# Side-chain preferences at an antibody interface with YloU

The target is the alkaline shock family protein YloU from Micrococcales, possibly a single domain of it. Its site combines helical surfaces around A20 and P83 with loop residues that include V12, R65, P66 and D98. The binder is an antibody Fv, with heavy-chain (HC) and light-chain (LC) variable domains numbered sequentially along each chain. All structures and outcomes here are computed, and none is measured.

Target sequence: MATTGKDPPLEVTEADTVAAAVLGCAGVARMHAGGIPPVATYLPGRRVAGVRLTDSAIEVAVVARPGVRVPTLDTEVRAALAPLARGRAVDVHVADIDMEG

Starting Fv: VH: QVQLVQSGAEVKKPGASVKVSCKASGYEVFLHKIQWVRQAPGQGLEWMGEIRPLTGTAEYTENFKDRVTMTRDTSTSTVYMELSSLRSEDTAVYYCARLERIDSGSYALAVWGQGTLVTVSS VL: DIQMTQSPSSLSASVGDRVTITCGASENIYKYLNWYQQKPGKAPKLLIYGASNLEDGVPSRFSGSGSGTDFTLTISSLQPEDFATYYCQNDYSRFTTFGQGTKVEIK

In silico complex, binder last:
């Protein structure tokens, strides 16, 4: 998803940083955009799907790639988020599994 | 447009170390993993490892874990790959590449640096 | 580790020929396979991601197919600028692996 022309940079929020760290995990297909209530961070004019931040917790919801073992994915996501946690709990929800294309 | 610009060619003696830089342009580039791939003359592509520039965490393949260190400098949007205890078989072009997330759930190396030739000669 | 095996290792073909390159994975990688083109002296260029999705700006004569362990890159009508080496890449495992490459020479 390379952009041919530069849009003005959006301000990168902590939620964007958390999402980027999670999306770098090999077993993650995408952030989970659904649920009731959805796990999301709401920002002016946009939202960050699958990330909720509180004073005490980083909560993430993901869609796993097929064939990925949940304990392995959980470990990978937690390791990616550990440097960002700053004393908060990390709650990882594997909310769905991506169906093959 | 996103670009990765690497440092220039290097000539080293066996036993030395080399540190290759990879400077990213574009504000959001630092949110993506940077992977390192090398290619010896006439040979294929060999994946070495990756770094998360935002946090500085890195992972290496078994073949390189004892000799490679990847670091970053967030203030200059630059990542580095240092390979120590060089041998003649380390002569190669070293590439950095940015891992792109794609909406289909795929990841790919869509943006590559121009490559850095490292020559190890006795 | 997942091994990626390309076939053939090299081929020669004429402009206009249909060219087929195969890539086999040692384990199921679903559709998580990428194809790259590399011209002499240049960095690799992404052609196909997710087995069959054409990267923006890549000519439509390139196509990819397959899933599981067997994958194919096809060039429907070979052009002089398609002289290059082609690599498949496993995008499924934590540590990615490349095939050994297929060199395409134009007669």
């Amino acid at each position: 998803m390379a952009t041919t022309g530069k849009d003005p940079p959006l301000e990168v929020t902590e939620a964007d940083t958390v999402a980027a760290a999670v999306l770098g995990c090999a077993g993650v297909a995408r952030m989970h955009a659904g649920g009731i209530p959805p796990v999301a961070t709401y920002l002016p004019g946009r939202r960050v799907a699958g990330v909720r931040l509180t004073d005490s917790a980083i909560e993430v919801a993901v869609v796993a790639r097929p064939g990925v073992r949940v304990p392995t994915l959980d470990t990978e996501v937690r390791a990616a988020l550990a440097p960002l946690a700053r004393g908060r709990a990390v709650d990882v929800h594997v909310a769905d599994i991506d169906m093959e294309g | 447009q996103v670009q990765l610009v690497q440092s220039g060619a290097e000539v080293k003696k066996p036993g030395a170390s080399v540190k290759v830089s990879c400077k990213a342009s574009g504000y959001e580039v630092f949110l993506h993993k940077i992977q390192w791939v090398r290619q010896a003359p006439g040979q294929g592509l060999e994946w070495m490892g990756e770094i998360r520039p935002l946090t500085g965490t890195a992972e290496y393949t078994e073949n390189f874990k004892d000799r490679v260190t990847m670091t970053r400098d967030t203030s200059t949007s630059t990542v580095y790959m240092e390979l120590s205890s060089l041998r003649s078989e380390d002569t190669a072009v070293y590439y950095c590449a940015r891992l792109e997330r794609i909406d289909s759930g795929s990841y790919a190396l869509a943006v590559w640096g121009q490559g850095t030739l490292v020559t190890v000669s006795s | 580790d997942i091994q990626m095996t390309q076939s053939p290792s090299s081929l020669s073909a004429s402009v206009g020929d249909r060219v087929t390159i195969t890539c086999g994975a040692s384990e199921n990688i679903y559709k998580y396979l990428n194809w790259y083109q590399q011209k002499p002296g240049k960095a690799p260029k992404l052609l196909i991601y997710g087995a069959s999705n054409l990267e923006d700006g890549v000519p439509s004569r390139f196509s990819g197919s397959g899933s599981g362990t067997d994958f194919t890159l096809t060039i429907s009508s070979l052009q002089p600028e398609d002289f290059a080496t082609y690599y498949c890449q496993n995008d499924y495992s934590r540590f990615t692996t490349f095939g050994q490459g297929t060199k395409v020479e134009i007669k």

Binder residues carry HC or LC, and all others belong to the target. Each candidate is made from, and compared with, the running best, initially the starting Fv.

## CDR-H2 and the light-chain contacts near R65

The first candidate carries HC R52->L, HC T55->I and LC K31->S; predicted affinity falls sharply relative to the running best. In the starting Fv, HC R52 hydrogen-bonds to the A21 backbone and rests against G24, HC T55 lies against P83, and LC K31 grazes G101. The variant cannot be placed reliably. Leucine's inability to replace the arginine hydrogen bond may contribute, but the mutations are not separable.

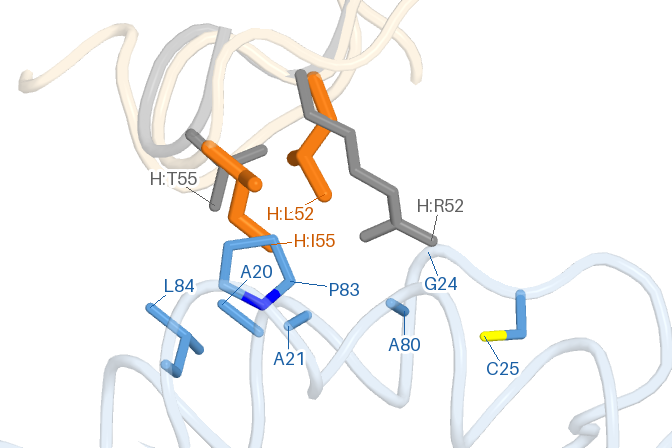
HC R52->L and HC T55->I overlaid on the earlier pose near target A21, G24 and P83, with old side chains gray, new ones orange and target residues blue. Each close-up shows one of several predicted models, with close polar atoms joined by dashes; only those that persist from model to model count as bonds in the text.

With HC E28->D, HC G105->L and LC Y32->R, the modeled interaction suffers greatly, and no dependable pose emerges. HC E28 only brushes L10 and V12, whereas HC G105 makes a backbone hydrogen bond to R65. LC Y32 lies against R65 and P66 and hydrogen-bonds to D98. Crowding from leucine, or a new positive charge beside R65, could be responsible.

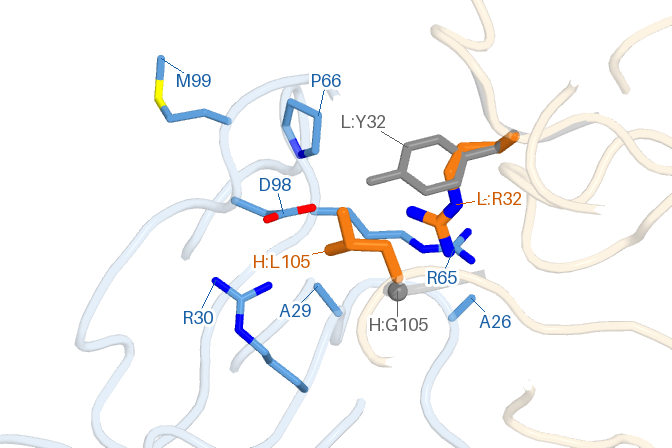
LC Y32->R and HC G105->L overlaid on the earlier pose near target R65, P66 and D98.

The notable point about LC Y32->F is that it greatly weakens the predicted interaction. The position of the Fv becomes uncertain. Phenylalanine keeps the ring that meets R65 and P66 and lacks only the hydroxyl, which suggests that the hydrogen bond to D98 matters.

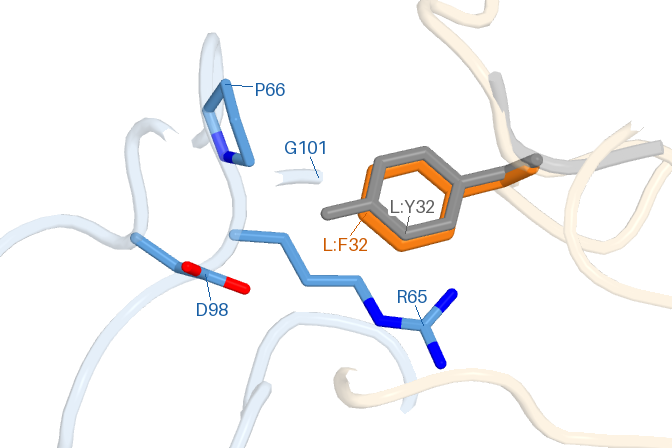
LC Y32->F with target R65, P66 and D98.

In summary, LC K31->D is a large predicted setback. This CDR-L1 lysine makes only a glancing contact with G101, too little to explain why the variant finds no settled pose. One possibility is that aspartate is repelled by the acidic target segment containing D98 and E100.

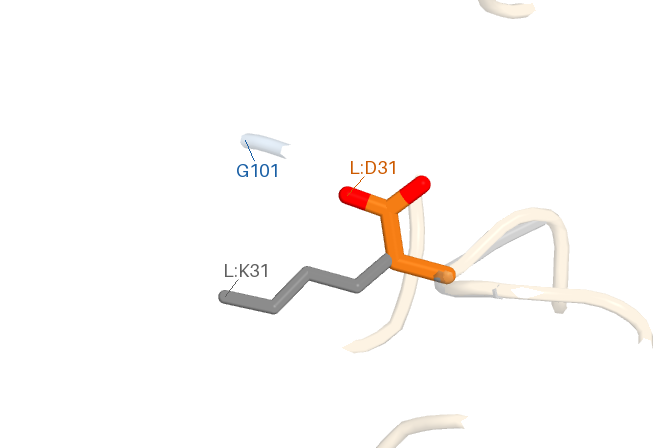
LC K31->D overlaid on the earlier pose near target G101.

Modeling suggests that LC D91->Y loosens binding considerably. This CDR-L3 aspartate holds R65 through a salt bridge and a backbone hydrogen bond. Tyrosine removes the complementary charge and adds bulk, and either change could explain the lack of a reliable complex.

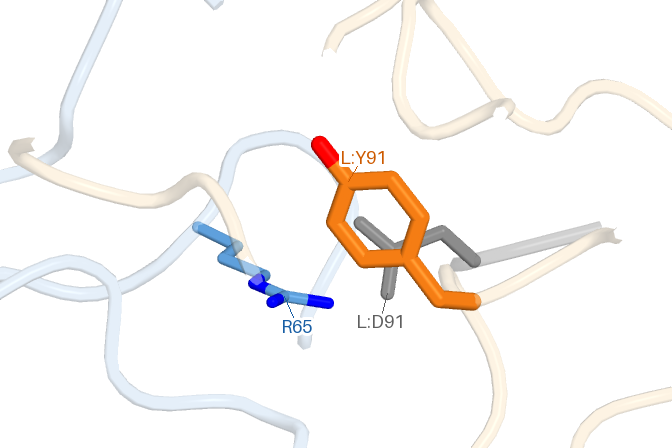
LC D91->Y with target R65.

## Loop contacts across both chains

The next candidate combines HC L31->S, HC I102->S and HC G105->H; computed affinity drops steeply. HC L31 normally covers V12 and A20, while HC I102 has no persistent target contact. Serine offers less nonpolar surface, and histidine may disturb the backbone with which HC G105 reaches R65. The variant has no trustworthy pose in which to distinguish these effects.

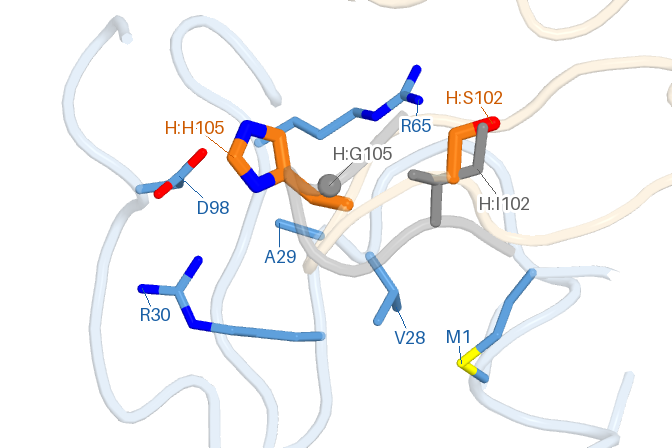
HC G105->H and HC I102->S overlaid on the earlier pose near target A29, R30 and R65.

With HC R52->P, HC T57->S and LC Y32->F, the predicted interaction suffers severely and the binding geometry is unresolved. Proline removes the side chain that bonds to A21 and constrains CDR-H2, while HC T57 only skims P83. LC Y32->F is very costly alone, so the heavy-chain mutations cannot be judged here.

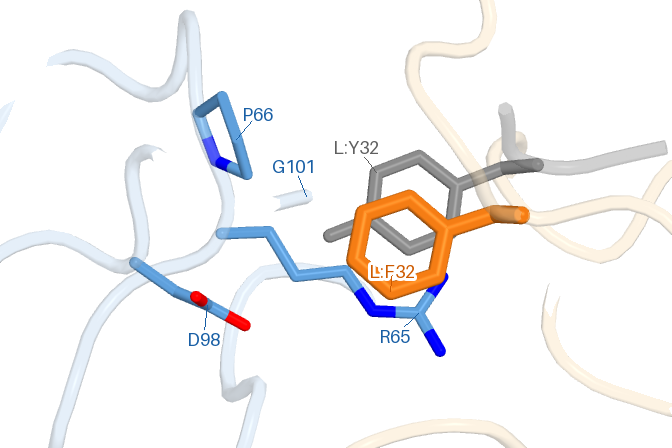
LC Y32->F with its target neighbors R65, P66, D98 and G101.

Together, HC G26->D, HC T55->I and LC Y32->K markedly weaken the modeled interaction, leaving no credible pose. HC G26 has no lasting contact, and isoleucine removes a hydroxyl beside P83. Lysine could in principle pair with D98, but it lacks the flat ring that LC Y32 presents to R65 and P66. No single cause is isolated.

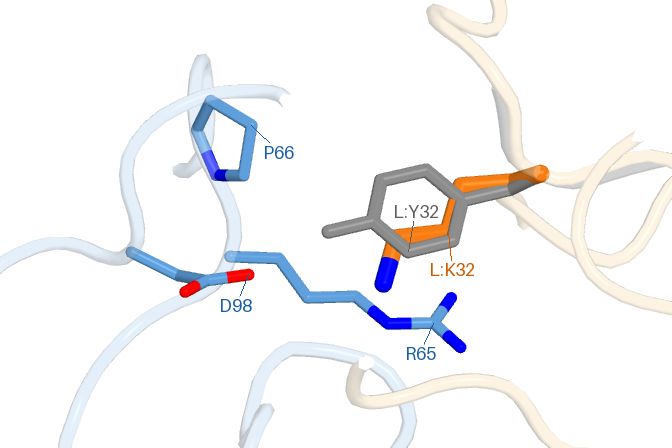
LC Y32->K overlaid on the earlier pose near target R65, P66 and D98.

LC Y30->V amounts to a major predicted setback. The tyrosine spans P66 and target E100, and without it the Fv is not placed with confidence. Valine is hydrophobic but short and branched, so it probably cannot cover the same surface.

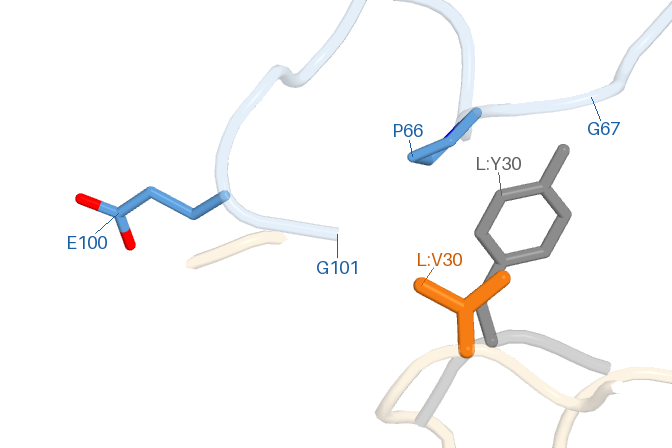
LC Y30->V with target P66, G67 and E100.

The modeled complex suggests that HC G26->W, HC E100->F and LC D91->M loosen binding, though less drastically than the preceding candidates. Neither heavy-chain position holds a steady contact before or after. LC M91 retains the backbone hydrogen bond to R65 but loses the salt bridge.

The pose shifts: HC S104 gains a hydrogen bond to R30 and LC Y30 reaches G67, while HC Y107 no longer lies against L23 and LC Y32 loses its bond to D98. Both replacements of LC D91 are consistent with a preference for negative charge beside R65, although the accompanying mutations may contribute here.

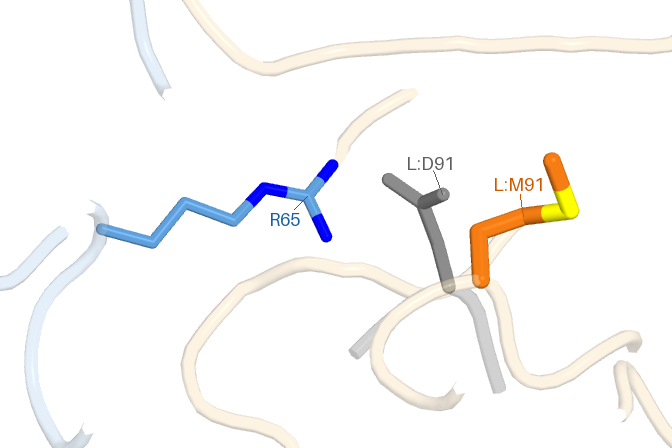
LC D91->M with target R65.

## The flanks of the site

Another candidate carries HC L54->F; predicted affinity is greatly reduced. This CDR-H2 leucine sits against T17 on a target helix, and the variant has no well-defined pose. Both side chains are nonpolar, so the larger, rigid ring may simply fit poorly.

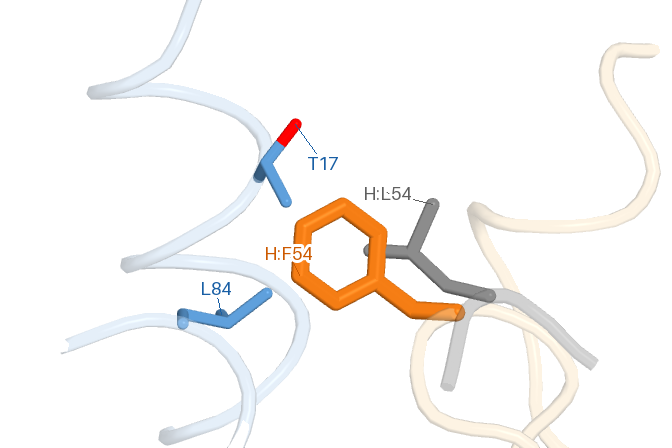
HC L54->F overlaid on the earlier pose near target T17 and L84.

The computed interaction between the target and the LC Y32->G variant suffers heavily. Glycine removes both the ring against R65 and P66 and the hydroxyl directed at D98, and the placement of the Fv is again uncertain. Together with the phenylalanine result, this points to a preference for the complete tyrosine.

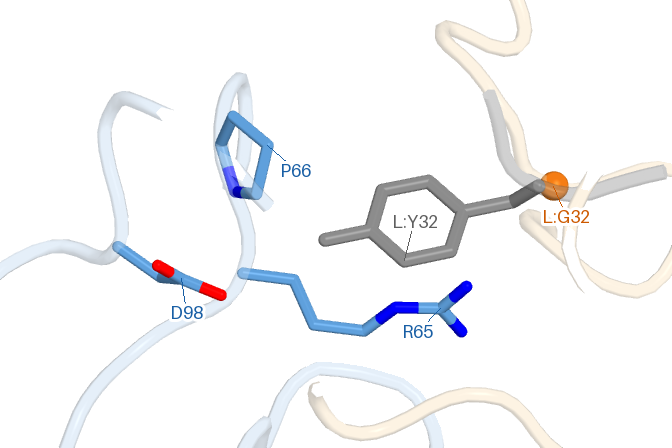
LC Y32->G with target R65, P66 and D98.

The combination of HC T55->D, LC Y30->N and LC Y92->Q strongly weakens predicted binding and yields no convincing complex. It puts a charge beside nonpolar P83, removes the ring spanning P66 and target E100, and replaces a tyrosine that hydrogen-bonds to the P66 backbone. The smaller amides may cover this loop poorly, but individual costs are unknown.

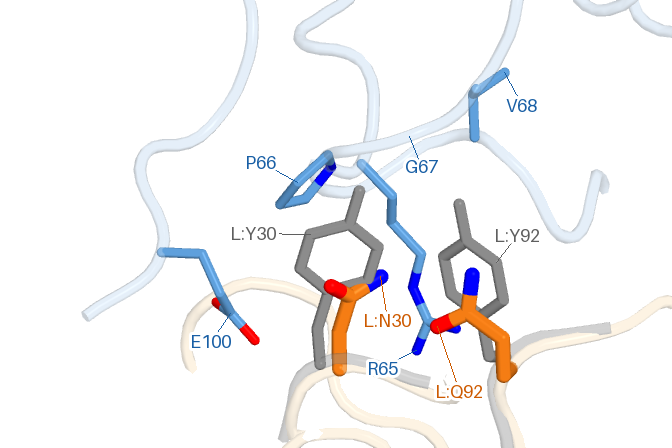
LC Y30->N and LC Y92->Q with target R65, P66, G67 and E100.

In summary, HC Y27->F is a clear predicted setback, although a pose is retained. The CDR-H1 tyrosine lies against P9 and V12, whereas phenylalanine makes no sustained contact. HC R52 gains a hydrogen bond to the G24 backbone, apparently without compensating. The hydroxyl may help position the ring, though it has no identified hydrogen-bond partner on the target.

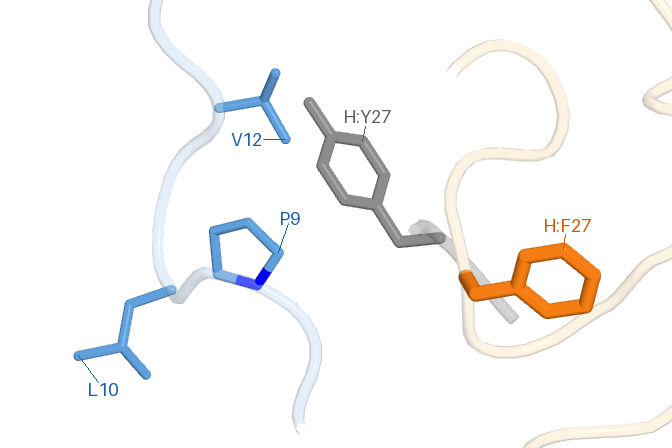
HC Y27->F with target P9, L10 and V12.

## The heavy-chain loops facing G24 and V12

Modeling suggests that HC L99->A, HC R101->K and HC D103->E, all in CDR-H3, clearly tighten binding. HC positions 99 and 103 have no steady target contact in either form. HC R101 simply rests against L23, while lysine keeps that contact and hydrogen-bonds to the backbone of L23, C25 and V28. HC Y107 gives up its packing and hydrogen bond with L23, and LC Y30 gains contact with G67.

The compact ammonium group plausibly suits the backbone carbonyls at this helix end, despite the like charge of R65 nearby. No candidate isolates the lysine, so the gain belongs to the set. All three mutations carry forward into the new running best.

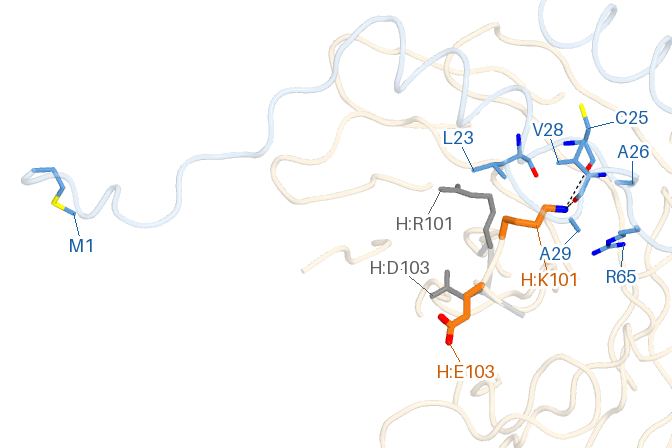
HC R101->K and HC D103->E with target L23, C25, V28 and R65.

On this background, a candidate carries HC R52->G; predicted affinity decreases sharply. Glycine loses the hydrogen bond to A21 and the contact with G24. HC L54 now touches A21, but HC V29 parts from V12 and HC L31 from T17. The arginine therefore seems to help seat the neighboring loops as well as bind the helix, and it is retained.

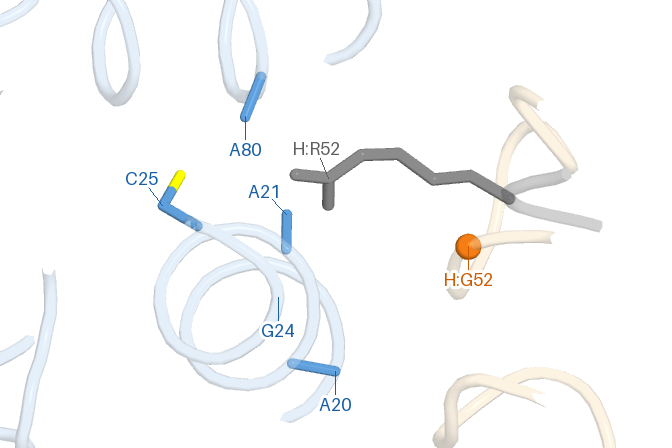
HC R52->G with target A20, A21 and G24.

With HC V29->F, the predicted interaction clearly benefits. Valine touches V12, yet phenylalanine has no steady target contact. Instead HC E28 settles against V12, and HC L54 leaves T17. These contacts do not readily explain the gain, though the ring might reshape CDR-H1 from within the antibody. The mutation is kept.

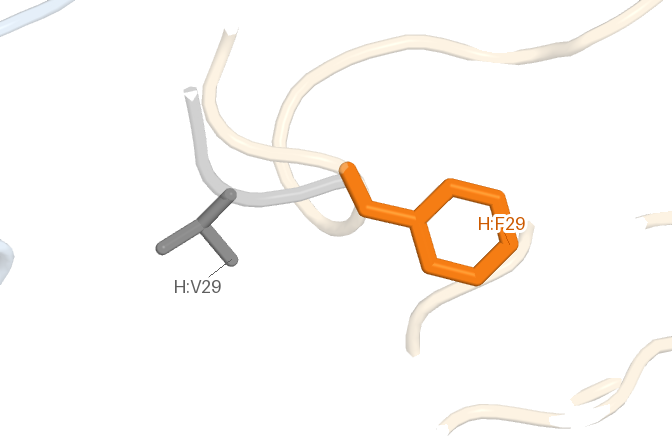
HC V29->F, with the earlier binder overlaid on the variant's pose and no target residue close enough to be drawn.

## The resulting interface

The best design overall carries HC V29->F, HC L99->A, HC R101->K and HC D103->E, with the light chain unchanged. It is predicted to bind far better than the starting Fv, and its interface is modeled with confidence.

Final Fv: VH: QVQLVQSGAEVKKPGASVKVSCKASGYEFFLHKIQWVRQAPGQGLEWMGEIRPLTGTAEYTENFKDRVTMTRDTSTSTVYMELSSLRSEDTAVYYCARAEKIESGSYALAVWGQGTLVTVSS VL: DIQMTQSPSSLSASVGDRVTITCGASENIYKYLNWYQQKPGKAPKLLIYGASNLEDGVPSRFSGSGSGTDFTLTISSLQPEDFATYYCQNDYSRFTTFGQGTKVEIK

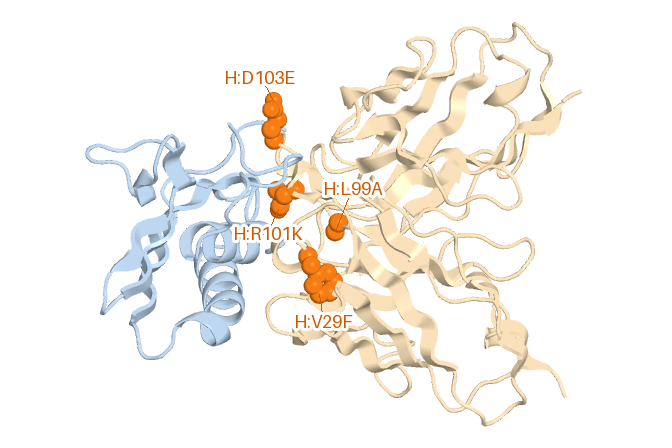
The final complex, with the target pale blue, the binder pale orange and side chains that differ from the start shown as orange spheres.

Around R65 and P66, the predictions favor an acid surrounded by tyrosines. LC D91 pairs with R65, LC Y32 combines ring packing with a hydrogen bond to D98, LC Y30 covers P66 and G67, and LC Y92 contacts R65 and the P66 backbone. LC K31 forms a salt bridge with D98 in the final model, supporting a positive charge there. HC G105 also bonds to R65, although its replacements are tested only in combination.

Along the backbone from A21 to V28, the predictions favor long, basic hydrogen-bond donors: HC R52, HC K101 as part of its CDR-H3 set, and HC K33, which bonds to G24 but is never varied. Modest side chains cover the adjacent surface, with HC L31 against V12, T17 and A20, HC L54 against L84, and HC T55 against P83. Phenylalanine is preferred to valine at HC 29, apparently for an indirect reason.

The predictions argue against removing the hydroxyl from LC Y32 or HC Y27, shortening LC Y30 or HC R52, replacing the acid at LC 91, making LC 31 acidic, or enlarging HC L54 to phenylalanine.